Mutating a Nanobody Against LolA

The target is the outer membrane lipoprotein carrier protein LolA from Flavobacteriaceae: MKNIIQTTFSIFIFLVICNSYGQKNYKFDKIVNNTFSTKYIPNQKHTNLFNTEDDSYHMQIYYSNDSLVSRIFDTKENIVHYFYIDKADSLKLKFIKTKSLKKFVKDYKFEFSEIKENKGSKEVIFKILNNRDKRIAKYKLKIKETEKKLFSIFKLSSLETLLFTEIIPSKNFLILKAKGINTNGKFVEYKLDSIEDINLNVELPE

The binder starts as this nanobody: QVQLQESGGGLVQAGGSLRLSCAASGNTSGIFFMGWYRQAPGKEREFVAAIIGRRLKFYADSVKGRFTISRDNAKNTVYLQMNSLKPEDTAVYYCASDNGSYWGQGTQVTVSS

Folding the sequences together gives this model.
């Protein structure tokens, strides 16, 4: 051990880091159901949980071989946590494992048009450009203006290749529908089916 | 705190139907899990059905196709529609919520042959 003052300071910093990692606490205030469609896989039902105050993480819930499972993606710590939904004697999320999540930041530019009204609906054109200013994706968005930053609900659920890439619209809105050509040149559709308030706290063991 | 109150139990002939209700009161905003368990005499409590939010539903194999869970958030109420009832469905039915933290008192369902 180094001298007591140096060692104590180093231990405090190290212990804080270890404790935060081993006792990570995730809070979710929204549960969202959406339908996502491609040409080859239409009508995919997605369920995701969000914290509207912290878009560095979100949870997916899905079926795997007749079991309900979930994953928490954490882009601040570059990790993913896996759970199953245990229903044997009570309804619980049971932790399985944590894996590293490879950080991959896209060198893209993002453009949002002005909001246009069309037949009582508010619309925005969303474009993704590469670093040479070539448009590589375009979406027609139907939106609802909001006080909170809710674009992340669409981004985190449906733009998964951009998980680590920050996208900041000039205005706050919720995406109700999206249609477009993605970065792979494929037509995709997104439809918000429901958004509900929840109060879920997930505390990991060590 | 959340309090759960079941209702709608009773005596019914085999092949009949019942609808159970679970009314939640107290701090009900943001309830995540709601579901039904049952316990027959001399047996362990078993899972019946659950709903997450309003749309994600799942069932025990023994009740799939016969039972339907639903949720009315405006009334803070979860329902279990039980059709094609069998004598082996006889049990006390319990409503449960939020990681097993809240349970109702139970409602008796008796299915006669």
């Amino acid at each position: 051990m180094k001298n007591i003052i140096q060692t104590t300071f180093s231990i405090f910093i190290f212990l804080v880091i270890c404790n935060s990692y081993g006792q990570k606490n995730y809070k979710f205030d929204k549960i969202v159901n959406n339908t996502f469609s491609t040409k080859y896989i239409p009508n995919q039902k997605h369920t995701n949980l969000f914290n509207t105050e912290d878009d560095s993480y979100h949870m997916q819930i899905y079926y795997s071989n007749d079991s309900l499972v979930s994953r928490i993606f954490d882009t601040k710590e570059n990790i993913v946590h896996y759970f199953y939904i245990d229903k044997a004697d009570s309804l619980k999320l049971k932790f399985i494992k944590t894996k590293s999540l490879k950080k991959f930041v896209k060198d893209y530019k993002f453009e949002f048009s002005e909001i246009k009204e069309n037949k009582g609906s508010k619309e925005v054109i969303f474009k993704i450009l590469n670093n040479r200013d070539k448009r590589i994706a375009k979406y027609k968005l139907k939106i609802k203006e909001t006080e909170k930053k809710l674009f992340s609900i669409f981004k985190l659920s449906s733009l998964e290749t951009l998980l680590f890439t920050e996208i900041i619209p000039s205005k706050n809105f919720l995406i109700l529908k999206a249609k477009g050509i993605n970065t792979n040149g494929k037509f995709v559709e997104y439809k918000l089916d429901s958004i509900e308030d929840i109060n879920l706290n997930v505390e990991l063991p060590e | 705190q959340v309090q759960l109150q079941e209702s709608g139990g009773g005596l019914v002939q085999a092949g009949g139907s019942l609808r159970l209700s679970c009314a939640a009161s107290g701090n009900t905003s943001g309830i995540f899990f709601m579901g039904w368990y049952r316990q027959a005499p001399g047996k362990e409590r078993e899972f019946v059905a659950a709903i997450i939010g309003r749309r994600l539903k799942f069932y025990a194999d023994s009740v799939k196709g016969r039972f339907t869970i639903s949720r009315d958030n405006a009334k803070n109420t979860v329902y279990l529609q039980m059709n094609s009832l069998k004598p082996e469905d006889t049990a006390v039915y319990y409503c449960a919520s939020d990681n097993g933290s809240y349970w109702g008192q139970g409602t008796q369902v008796t299915v006669s042959s």

The site lies mostly on target strands, with hydrophobic residues such as Leu49, Ile61, Leu91 and Leu200, charged ones such as Glu196, and loops around Lys87 and Asn199. Numbering runs sequentially along each chain, without an antibody scheme. Every structure and binding change here is a computational prediction, not an observation. Each design is compared with the best so far, called the template.

1. Problem: G30P in CDR1, good idea or bad idea for binding? Solution: Neither; predicted binding holds steady. Pro30 keeps the backbone hydrogen bond that Gly30 makes with target Asn199 and adds packing against target Asp197 and Ile198. Other contacts come and go, perhaps cancelling out. The template stays.

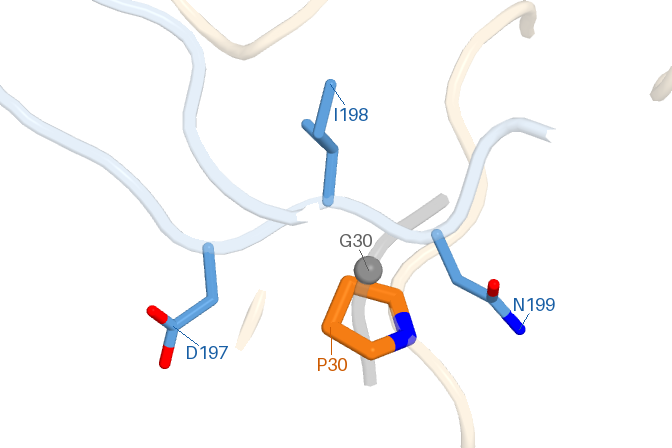
G30P beside target Asp197, Ile198 and Asn199, with the old side chain gray, the new one orange and target residues blue. Each close-up shows one of several predicted models, with close polar atoms joined by dashes; the text goes by what most predictions agree on, which may be fewer bonds.

2. Problem: Is binding gained or reduced with F32R in CDR1 and A50L in CDR2? Solution: Greatly reduced, the model predicts. Phe32 rests on target Leu49, Ile61, Ile198 and Leu200, and Ala50 on target Leu91. The mutant has no reliable placement. Burying arginine's charge is plausibly costly, but the larger Leu50 may also crowd the interface.

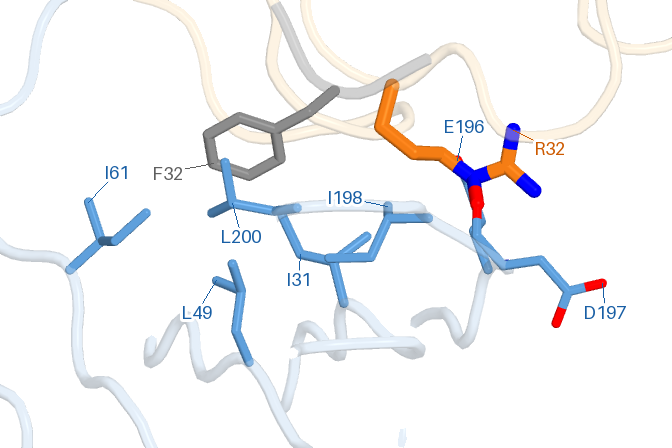
F32R with target Leu49, Ile61, Ile198 and Leu200.

3. Problem: Is binding worse or better with S29I in CDR1? Solution: Far worse, by prediction. Ser29 has no consistent target contact, and the mutant's position is uncertain, so contacts do not explain the loss.

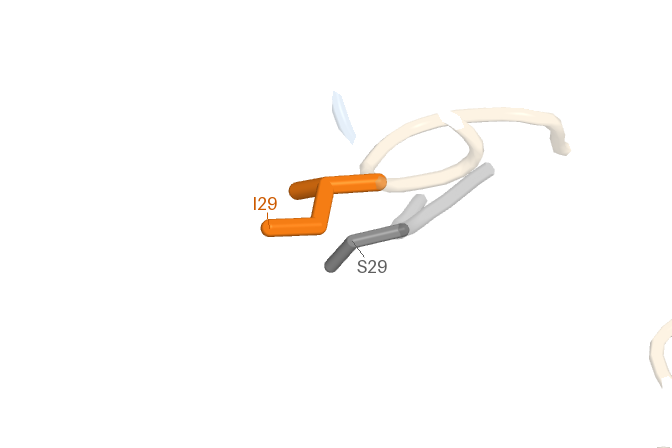
S29I laid onto the template's pose, with no target residue close enough to draw.

4. Problem: What about I52L with R55P in CDR2, good idea or bad? Solution: Bad; predicted binding drops. Ile52 grazes target Ile31, Ile61 and Ile85, while Arg55 leans on target Asn33. The model cannot place the mutant with confidence. Proline may distort this loop, though leucine's different branching could matter too.

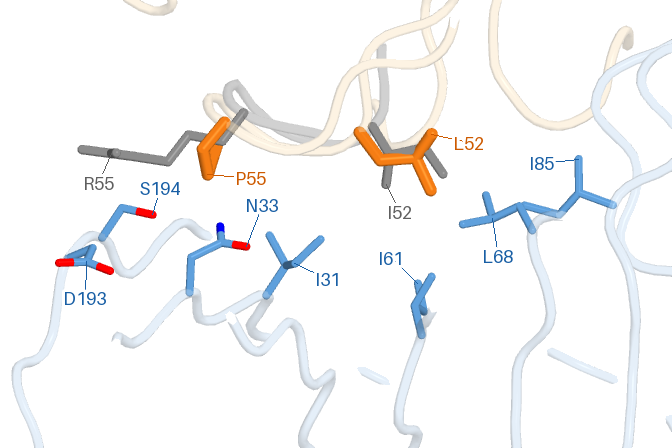
R55P and I52L with target Ile31, Asn33, Ile61 and Ile85.

5. Problem: Does G53T in CDR2 gain or reduce binding? Solution: Neither; computed binding is about unchanged. Gly53 only brushes target Glu196, whereas Thr53 packs against target Ile31. Neighboring Arg54 loses its packing on target Glu196, possibly an even trade. The template stays.

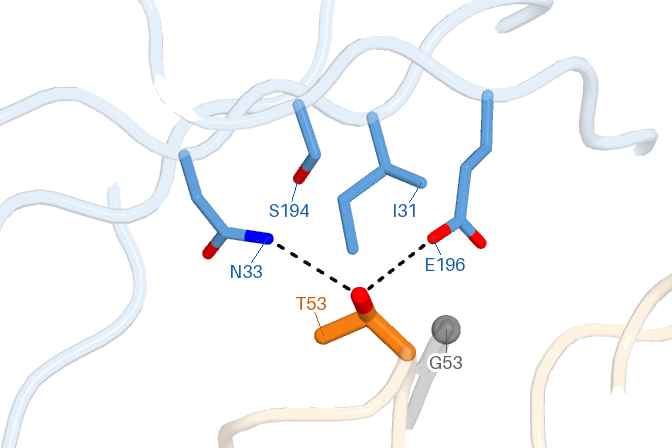
G53T with target Ile31 and Glu196.

6. Problem: Is binding worse or better with A50S and R55S in CDR2? Solution: Much worse, as modelled. In the template, Ala50 meets target Leu91 and Arg55 meets target Asn33; the mutant yields no dependable structure. A hydroxyl may suit that leucine poorly, but the shortened residue 55 could share the blame.

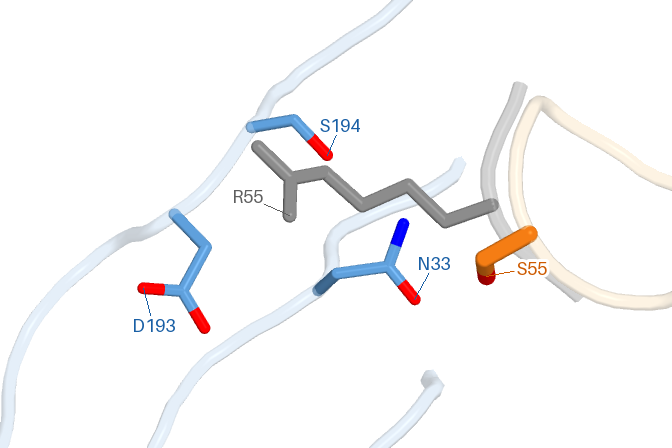
R55S with target Asn33, Asp193 and Ser194.

7. Problem: G30Y in CDR1 with F58N in CDR2, good idea or bad? Solution: Bad; predicted binding falls steeply. Gly30 bonds to target Asn199, and Phe58 lies against target Leu68 and Lys87. With the mutant's placement uncertain, we cannot tell whether adding one ring or removing the other matters more.

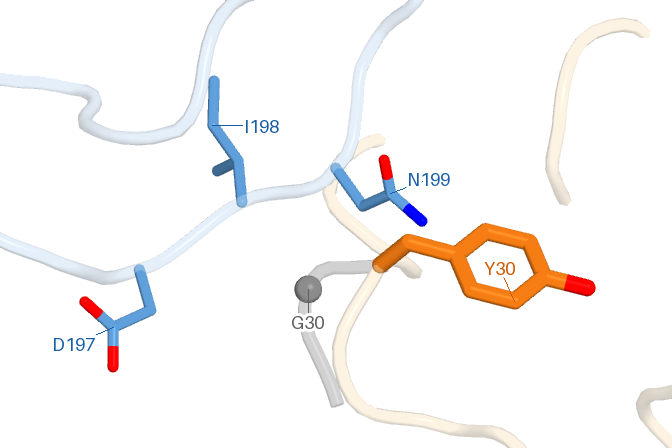
G30Y laid onto the template's pose, near target Asp197, Ile198 and Asn199.

8. Problem: Is binding gained or reduced with F58D alone? Solution: Gained, the model predicts. Asp58 gives up phenylalanine's contact with target Leu68 but stays against target Lys87 and forms a salt bridge with it. Pairing opposite charges is apparently worth more here than the ring's packing. This design becomes the template.

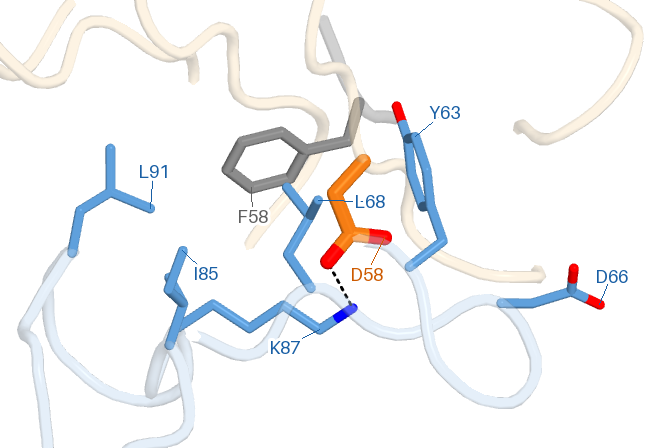
F58D with target Tyr63, Leu68 and Lys87.

9. Problem: Is binding worse or better with I31T in CDR1 and K57Q in CDR2? Solution: Worse, by prediction. The binder's Ile31 lightly touches target Ile198, while Thr31 has no lasting contact. Gln57 retains lysine's backbone hydrogen bond to target Tyr63. Nearby, Phe32 slips off target Ile61, so weaker hydrophobic packing may contribute, though neither mutation is isolated.

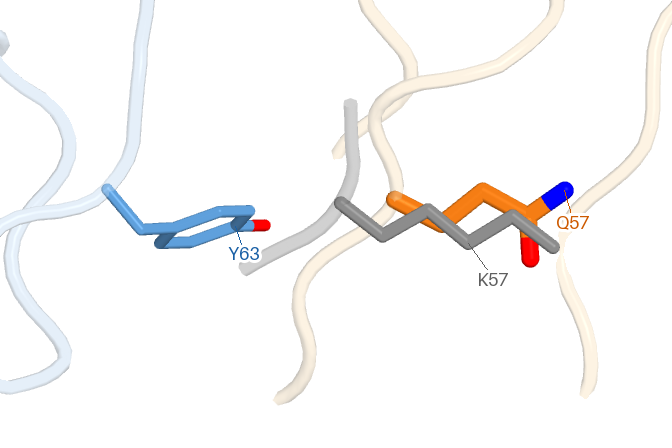
K57Q with target Tyr63.

10. Problem: F32L with F33M in CDR1, good idea or bad? Solution: Good; predicted affinity rises. Leu32 keeps target Leu49, Ile61 and Leu200, exchanging target Ile31 for Ile198. Met33 covers target Ile85, Leu91 and Lys92, as Phe33 does. The binder's Ile52 now settles against target Ile61 and Leu68, suggesting that slimmer hydrophobic side chains allow a closer fit. Both mutations enter the template.

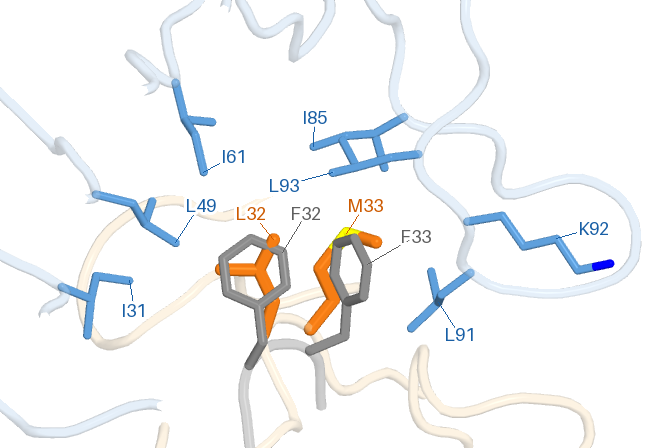
F32L and F33M with target Leu49, Ile61, Ile85 and Leu91.

11. Problem: Is binding gained or reduced with R54S and R55K in CDR2? Solution: Neither; modelled binding barely moves. Ser54 replaces arginine's salt bridge to target Glu196 with hydrogen bonds. In this template Arg55 forms a salt bridge with target Asp193 but also sits near positive target Lys45. Lys55 loses both the attraction and the repulsion, packing on target Asn33 and Ser194. These trades seem to balance, and the template stays.

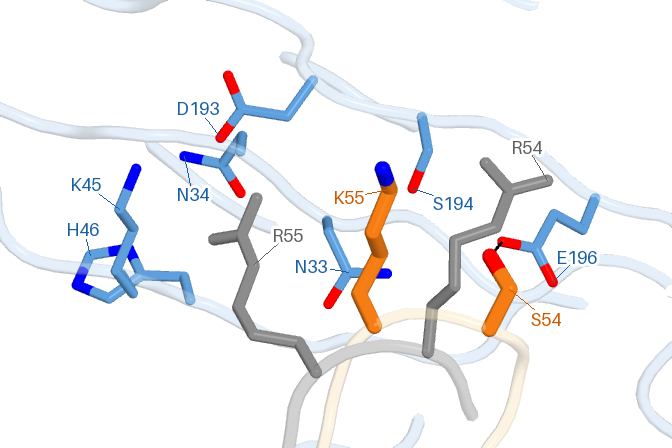
R55K and R54S with target Asn33, Lys45, Asp193 and Glu196.

12. Problem: Is binding worse or better with R55V and D58Y in CDR2? Solution: Worse, the model says. Of arginine's partners, Val55 keeps only target Asn33. Tyr58 spreads over target Tyr63, Ser67, Leu68 and Lys87 and hydrogen-bonds to the backbone of target Asp66. Both positions lose salt bridges, for which the broader contact apparently cannot compensate.

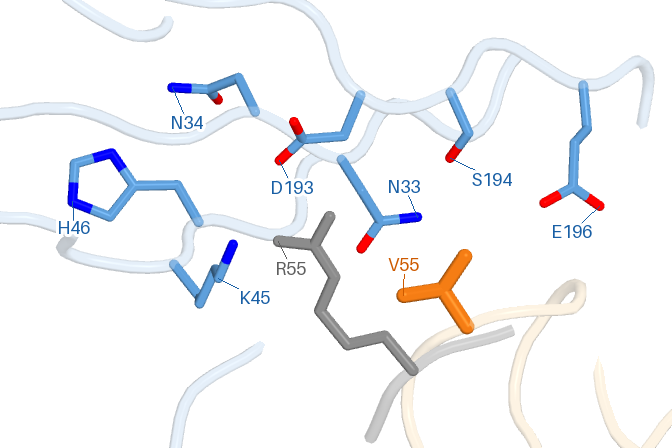
R55V with target Asn33, Lys45 and Asp193.

13. Problem: I31T with L32I in CDR1, good idea or bad? Solution: Bad; predicted binding drops. Thr31 again loses the light contact with target Ile198. Ile32 holds target Ile198 and Leu200 but, unlike leucine, misses Leu49 and Ile61. Branching nearer the backbone may spoil the fit, although I31T also appears in design 9 and could be responsible.

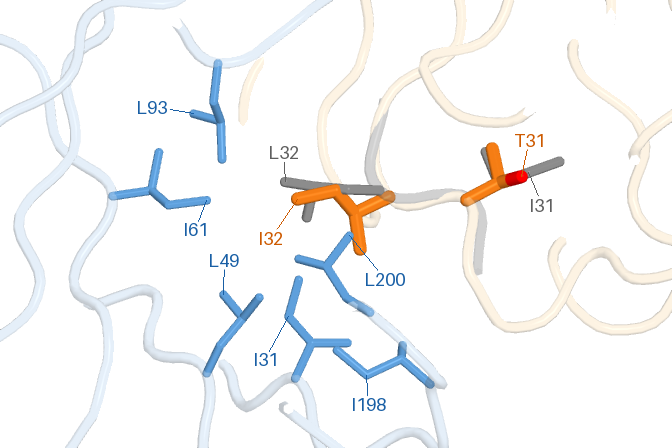
L32I and I31T with target Leu49, Ile61, Ile198 and Leu200.

14. Problem: Is binding gained or reduced with S29L in CDR1 and R55V in CDR2? Solution: Neither; it is predicted to stay about level. Leu29 preserves the backbone bond that Ser29 now makes with target Asn199 and adds packing on target Ile198. Val55 again retains only target Asn33. Unless Leu29 masks a cost, this points to D58Y as the problem in design 12. The template stays.

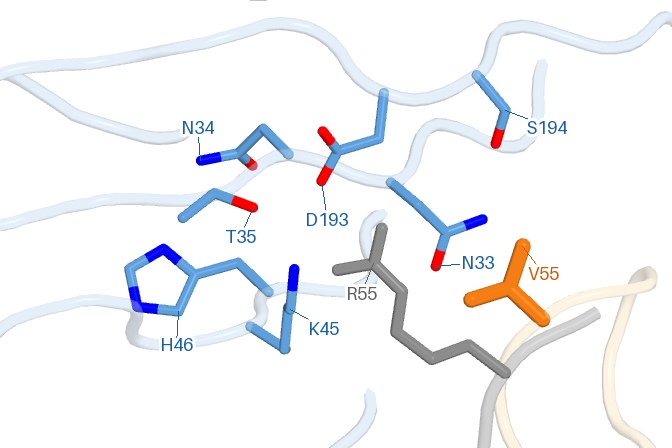
R55V with target Asn33, Lys45 and Asp193.

15. Problem: Is binding worse or better with R54S in CDR2 and D98M in CDR3? Solution: Better, by prediction. Ser54 again trades the salt bridge with target Glu196 for hydrogen bonds. Asp98 holds a charge against nonpolar target Leu91, whereas Met98 reaches target Leu93 and Leu200. Matching hydrophobic surfaces is a likely explanation, since design 11 carries R54S without benefit, but D98M is never tested alone. Both mutations join the template.

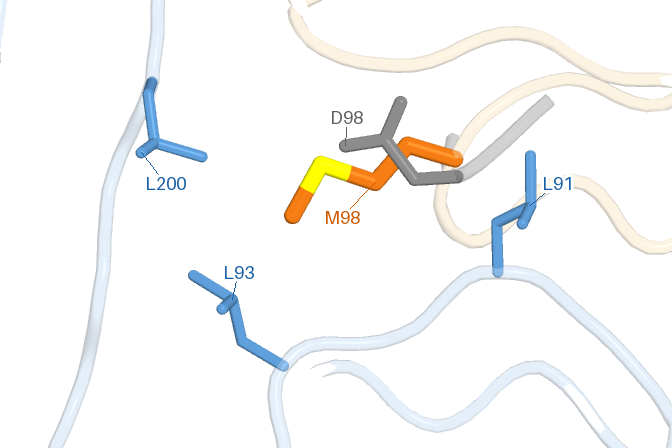
D98M with target Leu91, Leu93 and Leu200.

16. Problem: G30K with G35I in CDR1, good idea or bad? Solution: Bad; predicted binding falls sharply. Lys30 keeps the backbone bond to target Asn199 and adds packing along target residues 197 to 199. Ile35 presses on target Ser90 and Leu91, where glycine only skims Leu91. Meanwhile, framework Tyr37 loses its packing on target Lys87 and Asp89. Ile35 may be wedging the surfaces apart, though Lys30 cannot be excluded.

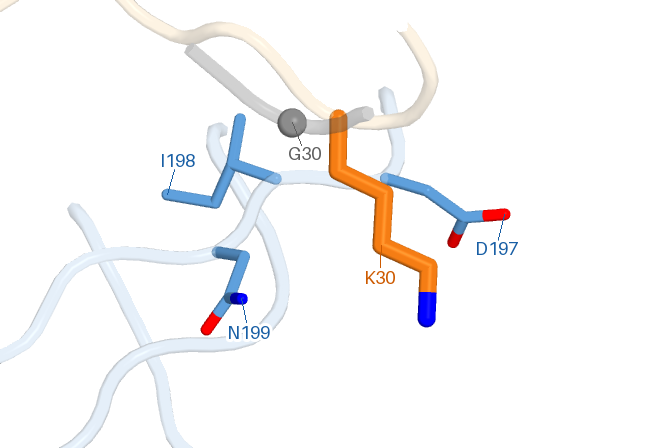
G30K with target Asp197, Ile198 and Asn199.

The best overall is design 15, which carries F32L, F33M, R54S, F58D and D98M and is predicted to bind far better than the start, with a confidently modelled interface: QVQLQESGGGLVQAGGSLRLSCAASGNTSGILMMGWYRQAPGKEREFVAAIIGSRLKDYADSVKGRFTISRDNAKNTVYLQMNSLKPEDTAVYYCASMNGSYWGQGTQVTVSS

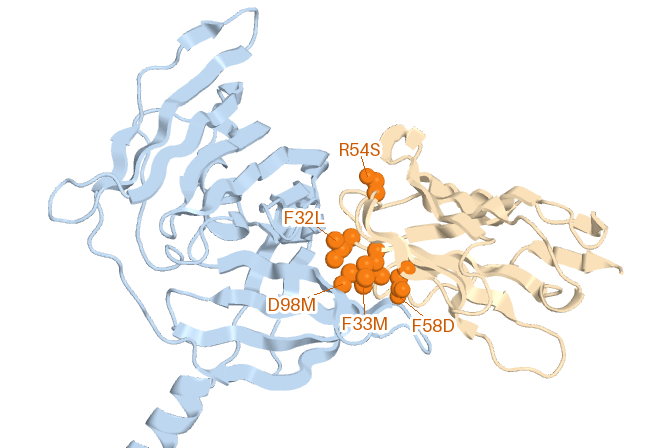
The final complex, with the target pale blue, the binder pale orange and side chains differing from the start as orange spheres.

What does this target want? The predictions favor nonaromatic hydrophobic side chains at the center: Leu32 against target Leu49, Ile198 and Leu200, Met33 against target Ile85 and Leu91, and Met98 against target Leu93 and Leu200. Around them, they favor Asp58 opposite target Lys87 and a hydrogen-bond donor at 54 facing target Glu196. The best design also retains framework Tyr37 on the target's Lys87 loop, and backbone bonds from Gly30 to target Asn199 and from Asn99 to target Leu91.

The predictions argue against aromatic rings at 58 and, in the starting design, isoleucine at 29. More tentatively, because these mutations come in pairs, they discourage arginine or isoleucine at 32, threonine at 31, proline at 55, tyrosine or lysine at 30, and replacing the small Gly35 or Ala50. Extra contact alone does not reliably improve predicted binding.